The target is an archaeal 3,4-dihydroxy-2-butanone 4-phosphate synthase.

Target sequence: MASQVEAAIEAFTKGNPVMIFDSSFREQETDLLWPASAATPSIMRRLRKDCGGLLFLAIGNEVGELFGLPWLQDIHSHPNLVEENPILSELITDDLKYDSKSAFTLSLNHRDTFTGITDKDRALTTRRFGELTNELFSNGSNHLEAHKALGKEFRTPGHIPLCRESPGGLKSRQGHTELAVAMARLAGLPPCTIGAEMLQPEGDGALSVEDAKKYAIKNGIPMLTGEDILSVFGII

Starting minibinder sequence: SRDYNAKYFLELFKENPKALEFFKRRAKKGLNPFYYEILERAYKKADPDSELAKRLKKILKEVKQSPNFQALMKKLQ

Predicted structure:
């Protein structure tokens, strides 16, 4: 358990993947994850072929603040938009089983993508987002510089959905987004993590934790639980 | 980003003594230099008059004295 945390940190630091099973008391799903700046077309292909779940780019709350990326739920609930688009009030997300709020923020494409959907294009979008974030943090860039830099390289909507960490982080939410960005932080990386949920290749549900463990062993990938992460951060 | 990481972990250690203790234990095991590096960066960022800075200074001293950490640093030199 503790040795898997160290193995995961070593792997992530080198741009290698980790797996995280969120919890027996949550969705009971396993994600396959890479640092965003490590993204390649081969990695996108692997996520598409071996996971099959939603491709998501998890970003730290501070990354969302730097770039001014609002949660979609906040946009959709804005009074002026609801007044002009009454359907938004009918579609209010108020019945999530595990969380009070959706993690989704804006989706992005890099402006140099062709269609945005291919393994090549999604790798470009993902990698450049991670790299740009690192450059801006290293330079101590302010919000205005960050907004201009993001807008120069990216457009919305796009084919990479972003998920933004809740403002309270792991204390307030222990979902896929929070765990994914925590992993990047433990590795000393910018909190930008690409991944997907692992689904059954021959069934209709989530990959079982037992089959996820088999995949991890076969491929030499460190596998953690959400509890492992929470323990490191002093939540439990 | 390195300065940002130091700020993040400094705040984490202020809020979560368990996390600070975890990083101390991992640094002393001498398996990965990352834990010591984070503790050191947080210390450099901390208010030097704070209680956390005093604890970090003590922790860094304990880690440097541990045989496993010394072996790691010798191996990396």
């Amino acid at each position: 358990m503790a040795s898997q945390v160290e193995a995961a940190i070593e792997a992530f630091t080198k741009g290698n993947p980790v797996m995280i099973f969120d919890s027996s008391f949550r969705e009971q799903e396993t994600d396959l994850l890479w640092p965003a700046s490590a993204a390649t077309p081969s990695i996108m292909r692997r996520l598409r072929k071996d996971c099959g779940g939603l491709l998501f780019l998890a970003i730290g709350n501070e990354v969302g603040e730097l770039f001014g990326l609002p949660w979609l739920q906040d946009i959709h609930s804005h009074p002026n938009l609801v007044e002009e688009n009454p359907i938004l009030s009918e579609l209010i997300t108020d019945d999530l089983k595990y969380d009070s709020k959706s993690a989704f923020t804006l989706s992005l494409n890099h402006r140099d993508t062709f269609t945005g959907i291919t393994d090549k294009d999604r790798a470009l979008t993902t990698r450049r987002f991670g790299e740009l974030t690192n450059e801006l943090f290293s330079n101590g860039s302010n919000h205005l510089e960050a907004h201009k830099a993001l807008g120069k390289e990216f457009r919305t909507p796009g084919h990479i959905p972003l998920c933004r960490e809740s403002p309270g982080g792991l204390k307030s939410r222990q979902g896929h987004t929070e765990l994914a960005v925590a992993m990047a932080r433990l590795a000393g990386l910018p909190p930008c993590t690409i991944g997907a949920e692992m689904l059954q290749p021959e069934g209709d549900g989530a990959l079982s934790v037992e089959d996820a463990k088999k995949y991890a062993i076969k491929n030499g990938i460190p596998m953690l639980t959400g509890e492992d992460i929470l323990s490191v951060f002093g939540i439990i | 980003s390195r300065d940002y990481n130091a700020k993040y972990f400094l705040e984490l250690f202020k809020e979560n003594p368990k996390a600070l203790e975890f990083f101390k234990r991992r640094a002393k095991k001498g398996l990965n230099p990352f834990y010591y590096e984070i503790l050191e960066r947080a210390y450099k960022k901390a208010d030097p008059d704070s209680e956390l800075a005093k604890r970090l200074k003590k922790i860094l001293k304990e880690v440097k004295q541990s045989p496993n950490f010394q072996a790691l640093m010798k191996k990396l030199q």

Every structure and binding outcome described here is a computational prediction, and none comes from an assay.

The first variant carries F22->Y in helix 2 of the binder and is predicted to strengthen binding. F22 lies against target V5 and V232, while the tyrosine keeps only V232. Elsewhere, binder F23 comes to rest on target V232, binder Y35 gains a hydrogen bond to target E6, and binder F34 leaves target G188. The added hydroxyl has no evident bonding partner, so the benefit may come from these adjustments around it. This variant becomes the baseline, the design on which the next substitution is made and judged.

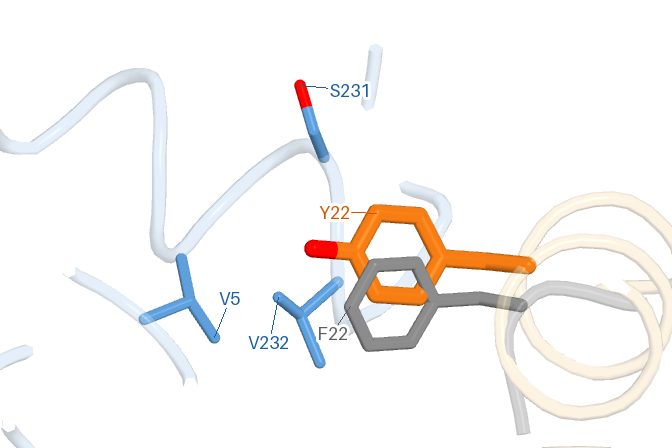
F22->Y is shown with the old side chain in gray, the new one in orange, and target V5, S231 and V232 in blue. Throughout, dashed lines are the polar contacts of just the one model drawn; only those that persist from model to model count as bonds in the text.

With L12->S in binder helix 1, predicted affinity falls. The leucine sits against the ring of target F233, which the serine only grazes. A short polar side chain is probably poor cover for this aromatic surface, and a new contact between binder N16 and target G234 does not make up the difference. L12 stays.

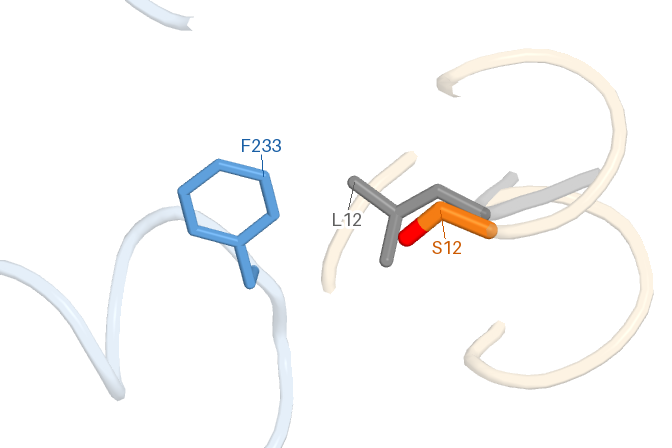
Binder L12->S is shown beside target F233.

A19->I, in binder helix 2, is predicted to be strongly deleterious. The alanine also touches target F233, but with isoleucine the binder has no reliable placement on the target. A likely reading is that the helix approaches so closely here that a methyl group fits and a larger, branched side chain does not. The baseline keeps A19.

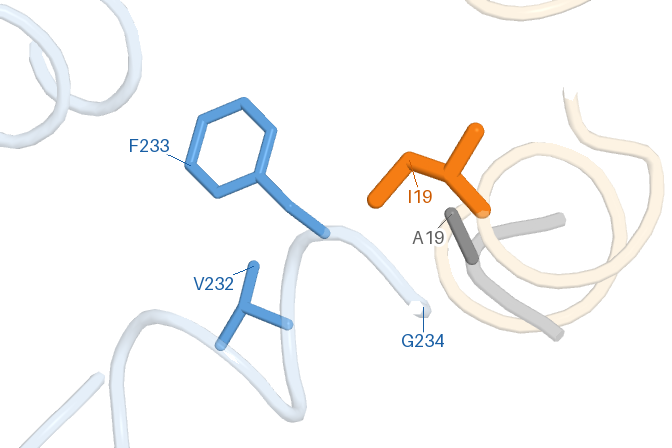
Binder A19->I appears with target V232, F233 and G234.

The substitution R26->P, further along helix 2, is predicted to weaken binding greatly. In the baseline, R26 forms a salt bridge with target E6, and the proline variant yields no trustworthy model of the complex. Proline removes the positive charge and also lacks the backbone NH that a helix uses for hydrogen bonding, so either effect could contribute. The variant is dropped.

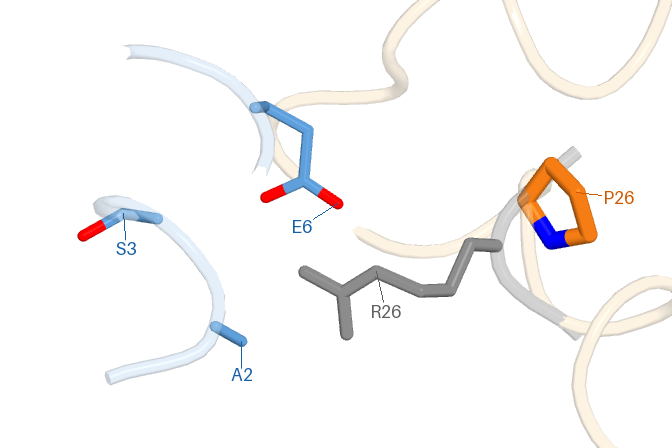
The R26->P variant is laid onto the baseline's pose, with target A2, S3 and E6 drawn.

Y22->L returns to binder position 22 and is predicted to be harmful. Where the tyrosine rests on target V232, the leucine meets target E6 and I9, and the binder shifts its position. Binder N16 now hydrogen bonds to the backbone of target V232 and touches G234, and binder K18 hydrogen bonds to target S231. In exchange, binder Y4, A19 and F23 lose their respective contacts with target F137, F233 and V232. The new polar contacts seem a poor trade for that nonpolar packing. Tyrosine, which may seat the helix better than either leucine or phenylalanine, is retained.

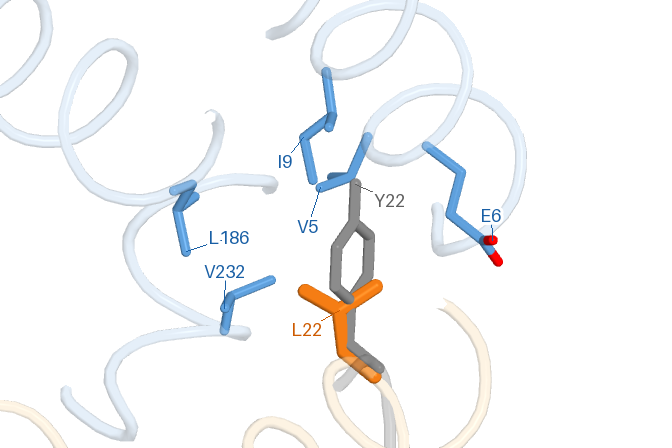
Y22->L is shown with the old binder laid onto the new pose, among target V5, E6, I9, L186 and V232.

Predicted affinity falls sharply with R26->M in helix 2. Methionine still reaches target E6, but it cannot form arginine's salt bridge, and the hydrogen bond from binder Y35 to the same glutamate disappears too. Methionine is comfortable in helices, so this result and the proline one together suggest that the charged group itself matters. R26 remains in the baseline.

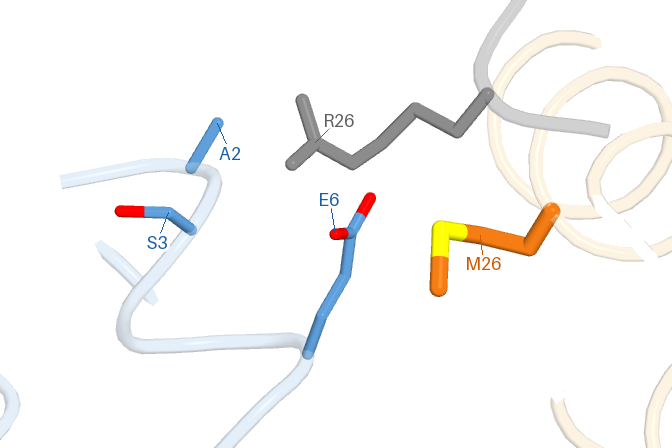
Binder R26->M is drawn next to target A2, S3 and E6.

The next variant, F9->E in binder helix 1, is predicted to be very harmful. The phenylalanine nestles among target R185, L186 and F233, whereas the glutamate variant cannot be placed with confidence. Although a nearby arginine might look like a partner for an acid, the site probably acts as a nonpolar patch, where burying a carboxylate is costly. The baseline is unchanged.

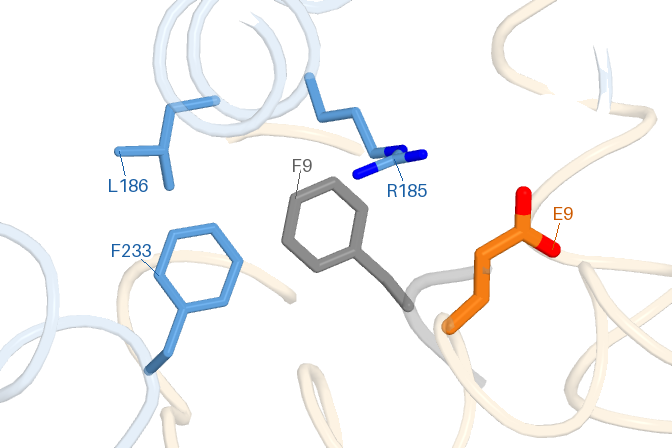
Binder F9->E is shown with target R185, L186 and F233.

N32->D, in the binder loop leading into helix 3, is predicted to weaken binding severely. The asparagine lies against target E6, and with aspartate no dependable bound arrangement emerges. The two side chains are nearly the same size, which points to charge: the new carboxylate may be repelled by target E6 and nearby E10. The substitution is not kept.

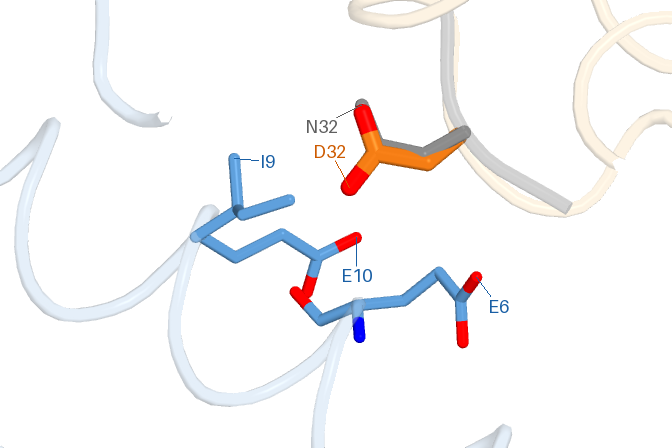
The N32->D variant is superimposed on the baseline's pose, beside target E6, I9 and E10.

Y35->R in binder helix 3 brings a large fall in predicted affinity. The tyrosine both leans on target E6 and hydrogen bonds to it, while the arginine variant has no well-defined position on the target. Arginine could in principle pair with the glutamate, so a complementary charge appears insufficient here. The site may need the rigid ring and the hydroxyl it positions, and Y35 stays.

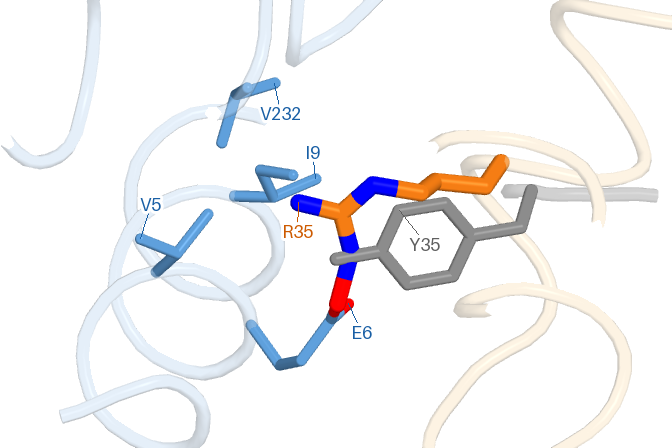
Binder Y35->R appears among target V5, E6, I9 and V232.

K18->A, early in binder helix 2, is predicted to be deleterious. The lysine only brushes target G234 and I236, and the alanine keeps a faint contact with G234. So small a change in contacts does not explain the loss. The baseline keeps its lysine.

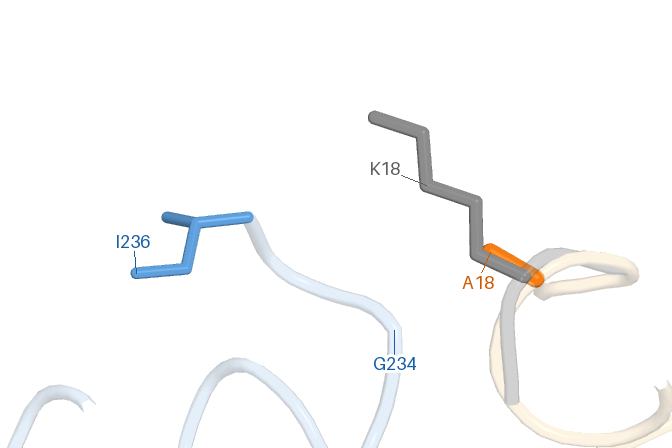
Binder K18->A is drawn with target G234 and I236.

At the same position, K18->Y is predicted to be strongly deleterious. The lysine's light touch on target G234 and I236 gives way to a complex too uncertain to interpret. With both a small side chain and an aromatic one faring worse, lysine's charge or flexibility may be useful at this edge of the interface, though the contacts do not establish why. K18 is again retained.

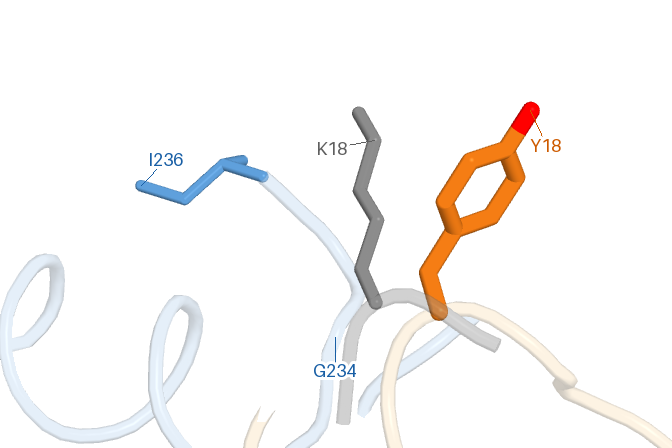
Binder K18->Y is shown alongside target G234 and I236.

E15->V in binder helix 1 is predicted to weaken binding. The glutamate forms a salt bridge with target K171, whereas the valine makes no persistent contact with the target. Loss of the charge pair is the simplest explanation, and valine's lower preference for helices may add to it. The variant is set aside.

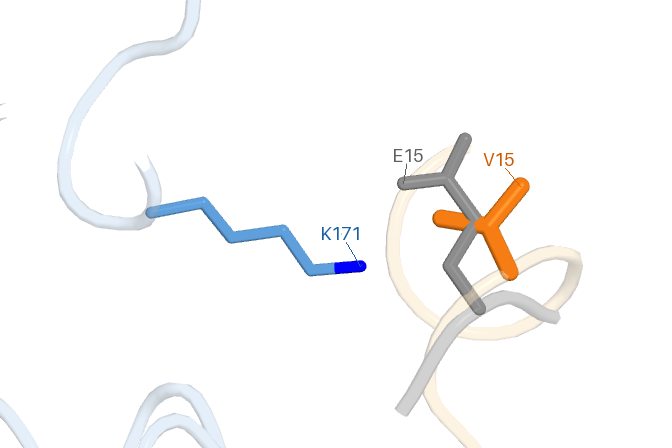
Binder E15->V is pictured with target K171.

With N5->L in binder helix 1, predicted affinity rises sharply. The asparagine touches target G188 and hydrogen bonds to its backbone. Leucine gives up that bond but lies against both G188 and R185 of the target. Binder S1 also gains a backbone-to-backbone hydrogen bond with target S138, binder N16 meets target G234, and binder Y22 meets target I9. Meanwhile binder F23, L31 and F34 lose their respective contacts with target V232, E6 and I9. Nonpolar packing at position 5 seems to be worth more than the hydrogen bond, and leucine may also steady the helix better than asparagine. The variant, carrying Y22 and L5, becomes the baseline.

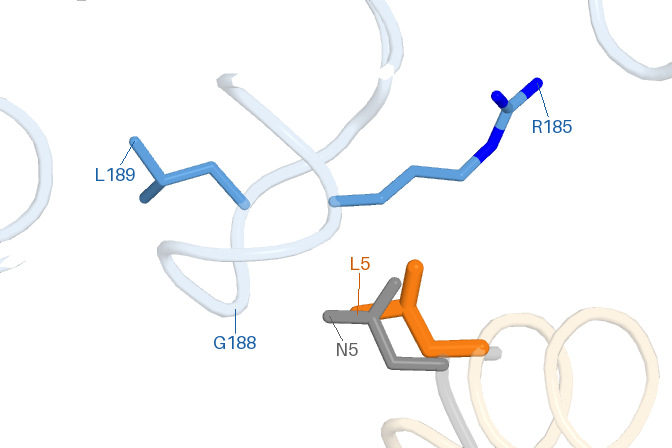
Binder N5->L is shown with target R185, G188 and L189.

N32->F, in the loop before binder helix 3, is predicted to be very harmful. In this baseline the asparagine only skims target T13, while the phenylalanine spreads over target E6, I9 and E10. Binder Y4, F9 and F23 also gain contacts with target P191, L186 and V232, respectively. However, the hydrogen bonds from binder S1 and R2 to the backbones of target S138 and G188 are lost, as is the salt bridge from binder E15 to target K171. The bulky ring may nudge the binder away from these polar partners. Taken with the aspartate result, this suggests a preference for a small, uncharged residue, and N32 stays.

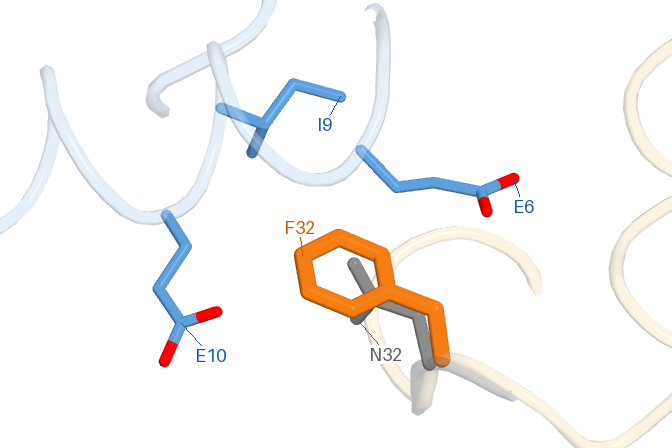
N32->F is shown with the old binder overlaid on the new pose, next to target E6, I9 and E10.

F34->Q in binder helix 3 is predicted to be beneficial. The phenylalanine rests on target G188, whereas the glutamine lies against target I9 and hydrogen bonds to the backbone of target L186. Binder Y22 trades target I9 for S231, binder F23 settles against target L186 and V232, and binder Y35 loses its own hydrogen bond to the L186 backbone. The glutamine amide appears to take over that polar role, which phenylalanine cannot fill, and the added packing of F23 may help as well. The substitution is carried forward.

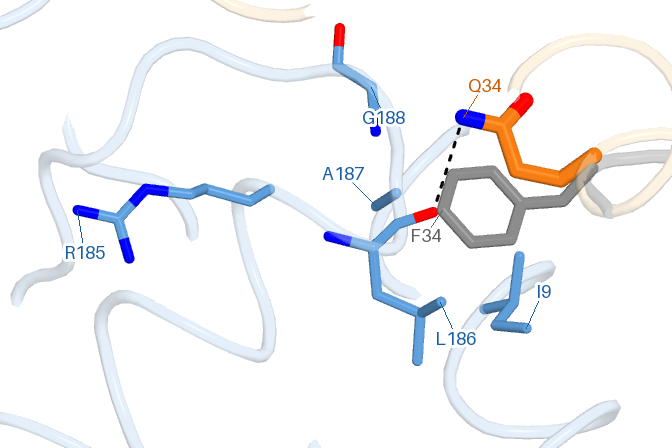
F34->Q is shown with the old binder laid onto the new pose, among target I9, R185, L186, A187 and G188.

The best design overall combines N5->L, F22->Y and F34->Q. It is predicted to bind much more strongly than the starting design, and its interface is modelled with confidence.

Final sequence: SRDYLAKYFLELFKENPKALEYFKRRAKKGLNPQYYEILERAYKKADPDSELAKRLKKILKEVKQSPNFQALMKKLQ

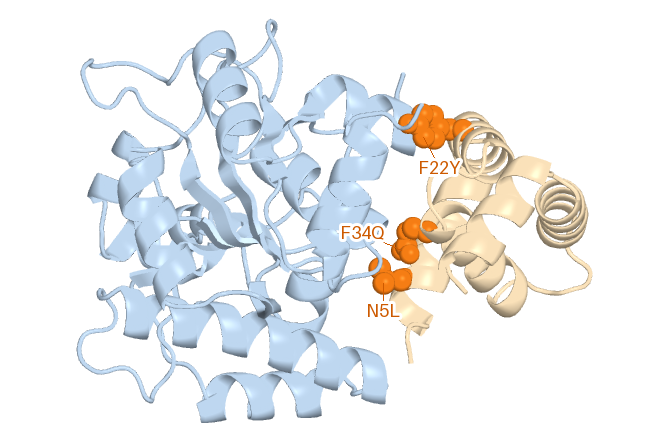
The whole final complex is shown with the target in pale blue, the binder in pale orange, and the side chains from N5->L, F22->Y and F34->Q as orange spheres.

Against this target, the predictions favor a binder that covers the surface around target R185, L186, G188, V232 and F233 with well-fitted, largely nonpolar side chains. Binder L5, Y8, F9 and L12 do this from helix 1, and A19, Y22 and F23 from helix 2. Leucine is preferred over the polar residues compared at positions 5 and 12, and phenylalanine over an acid at 9. Position 19 appears to need a small side chain, and tyrosine is the best of those tried at 22.

Around that core, the predictions favor specific polar partners. Target E6 is best met by a salt bridge from binder R26 and a hydrogen bond from binder Y35, with a small, neutral N32 alongside. Binder Q34 supplies a hydrogen bond to the backbone of target L186. Binder E15 and K18 both outperform their tested replacements, although neither is a steady contact in the final model.

The changes to avoid, by these predictions, are charged or small polar residues at binder positions 9 and 12, added bulk at 19 or 32, an acid near target E6, and the loss of binder R26 or Y35. New contacts at one position are also not favored for their own sake, since they can come at the cost of better ones elsewhere in the interface.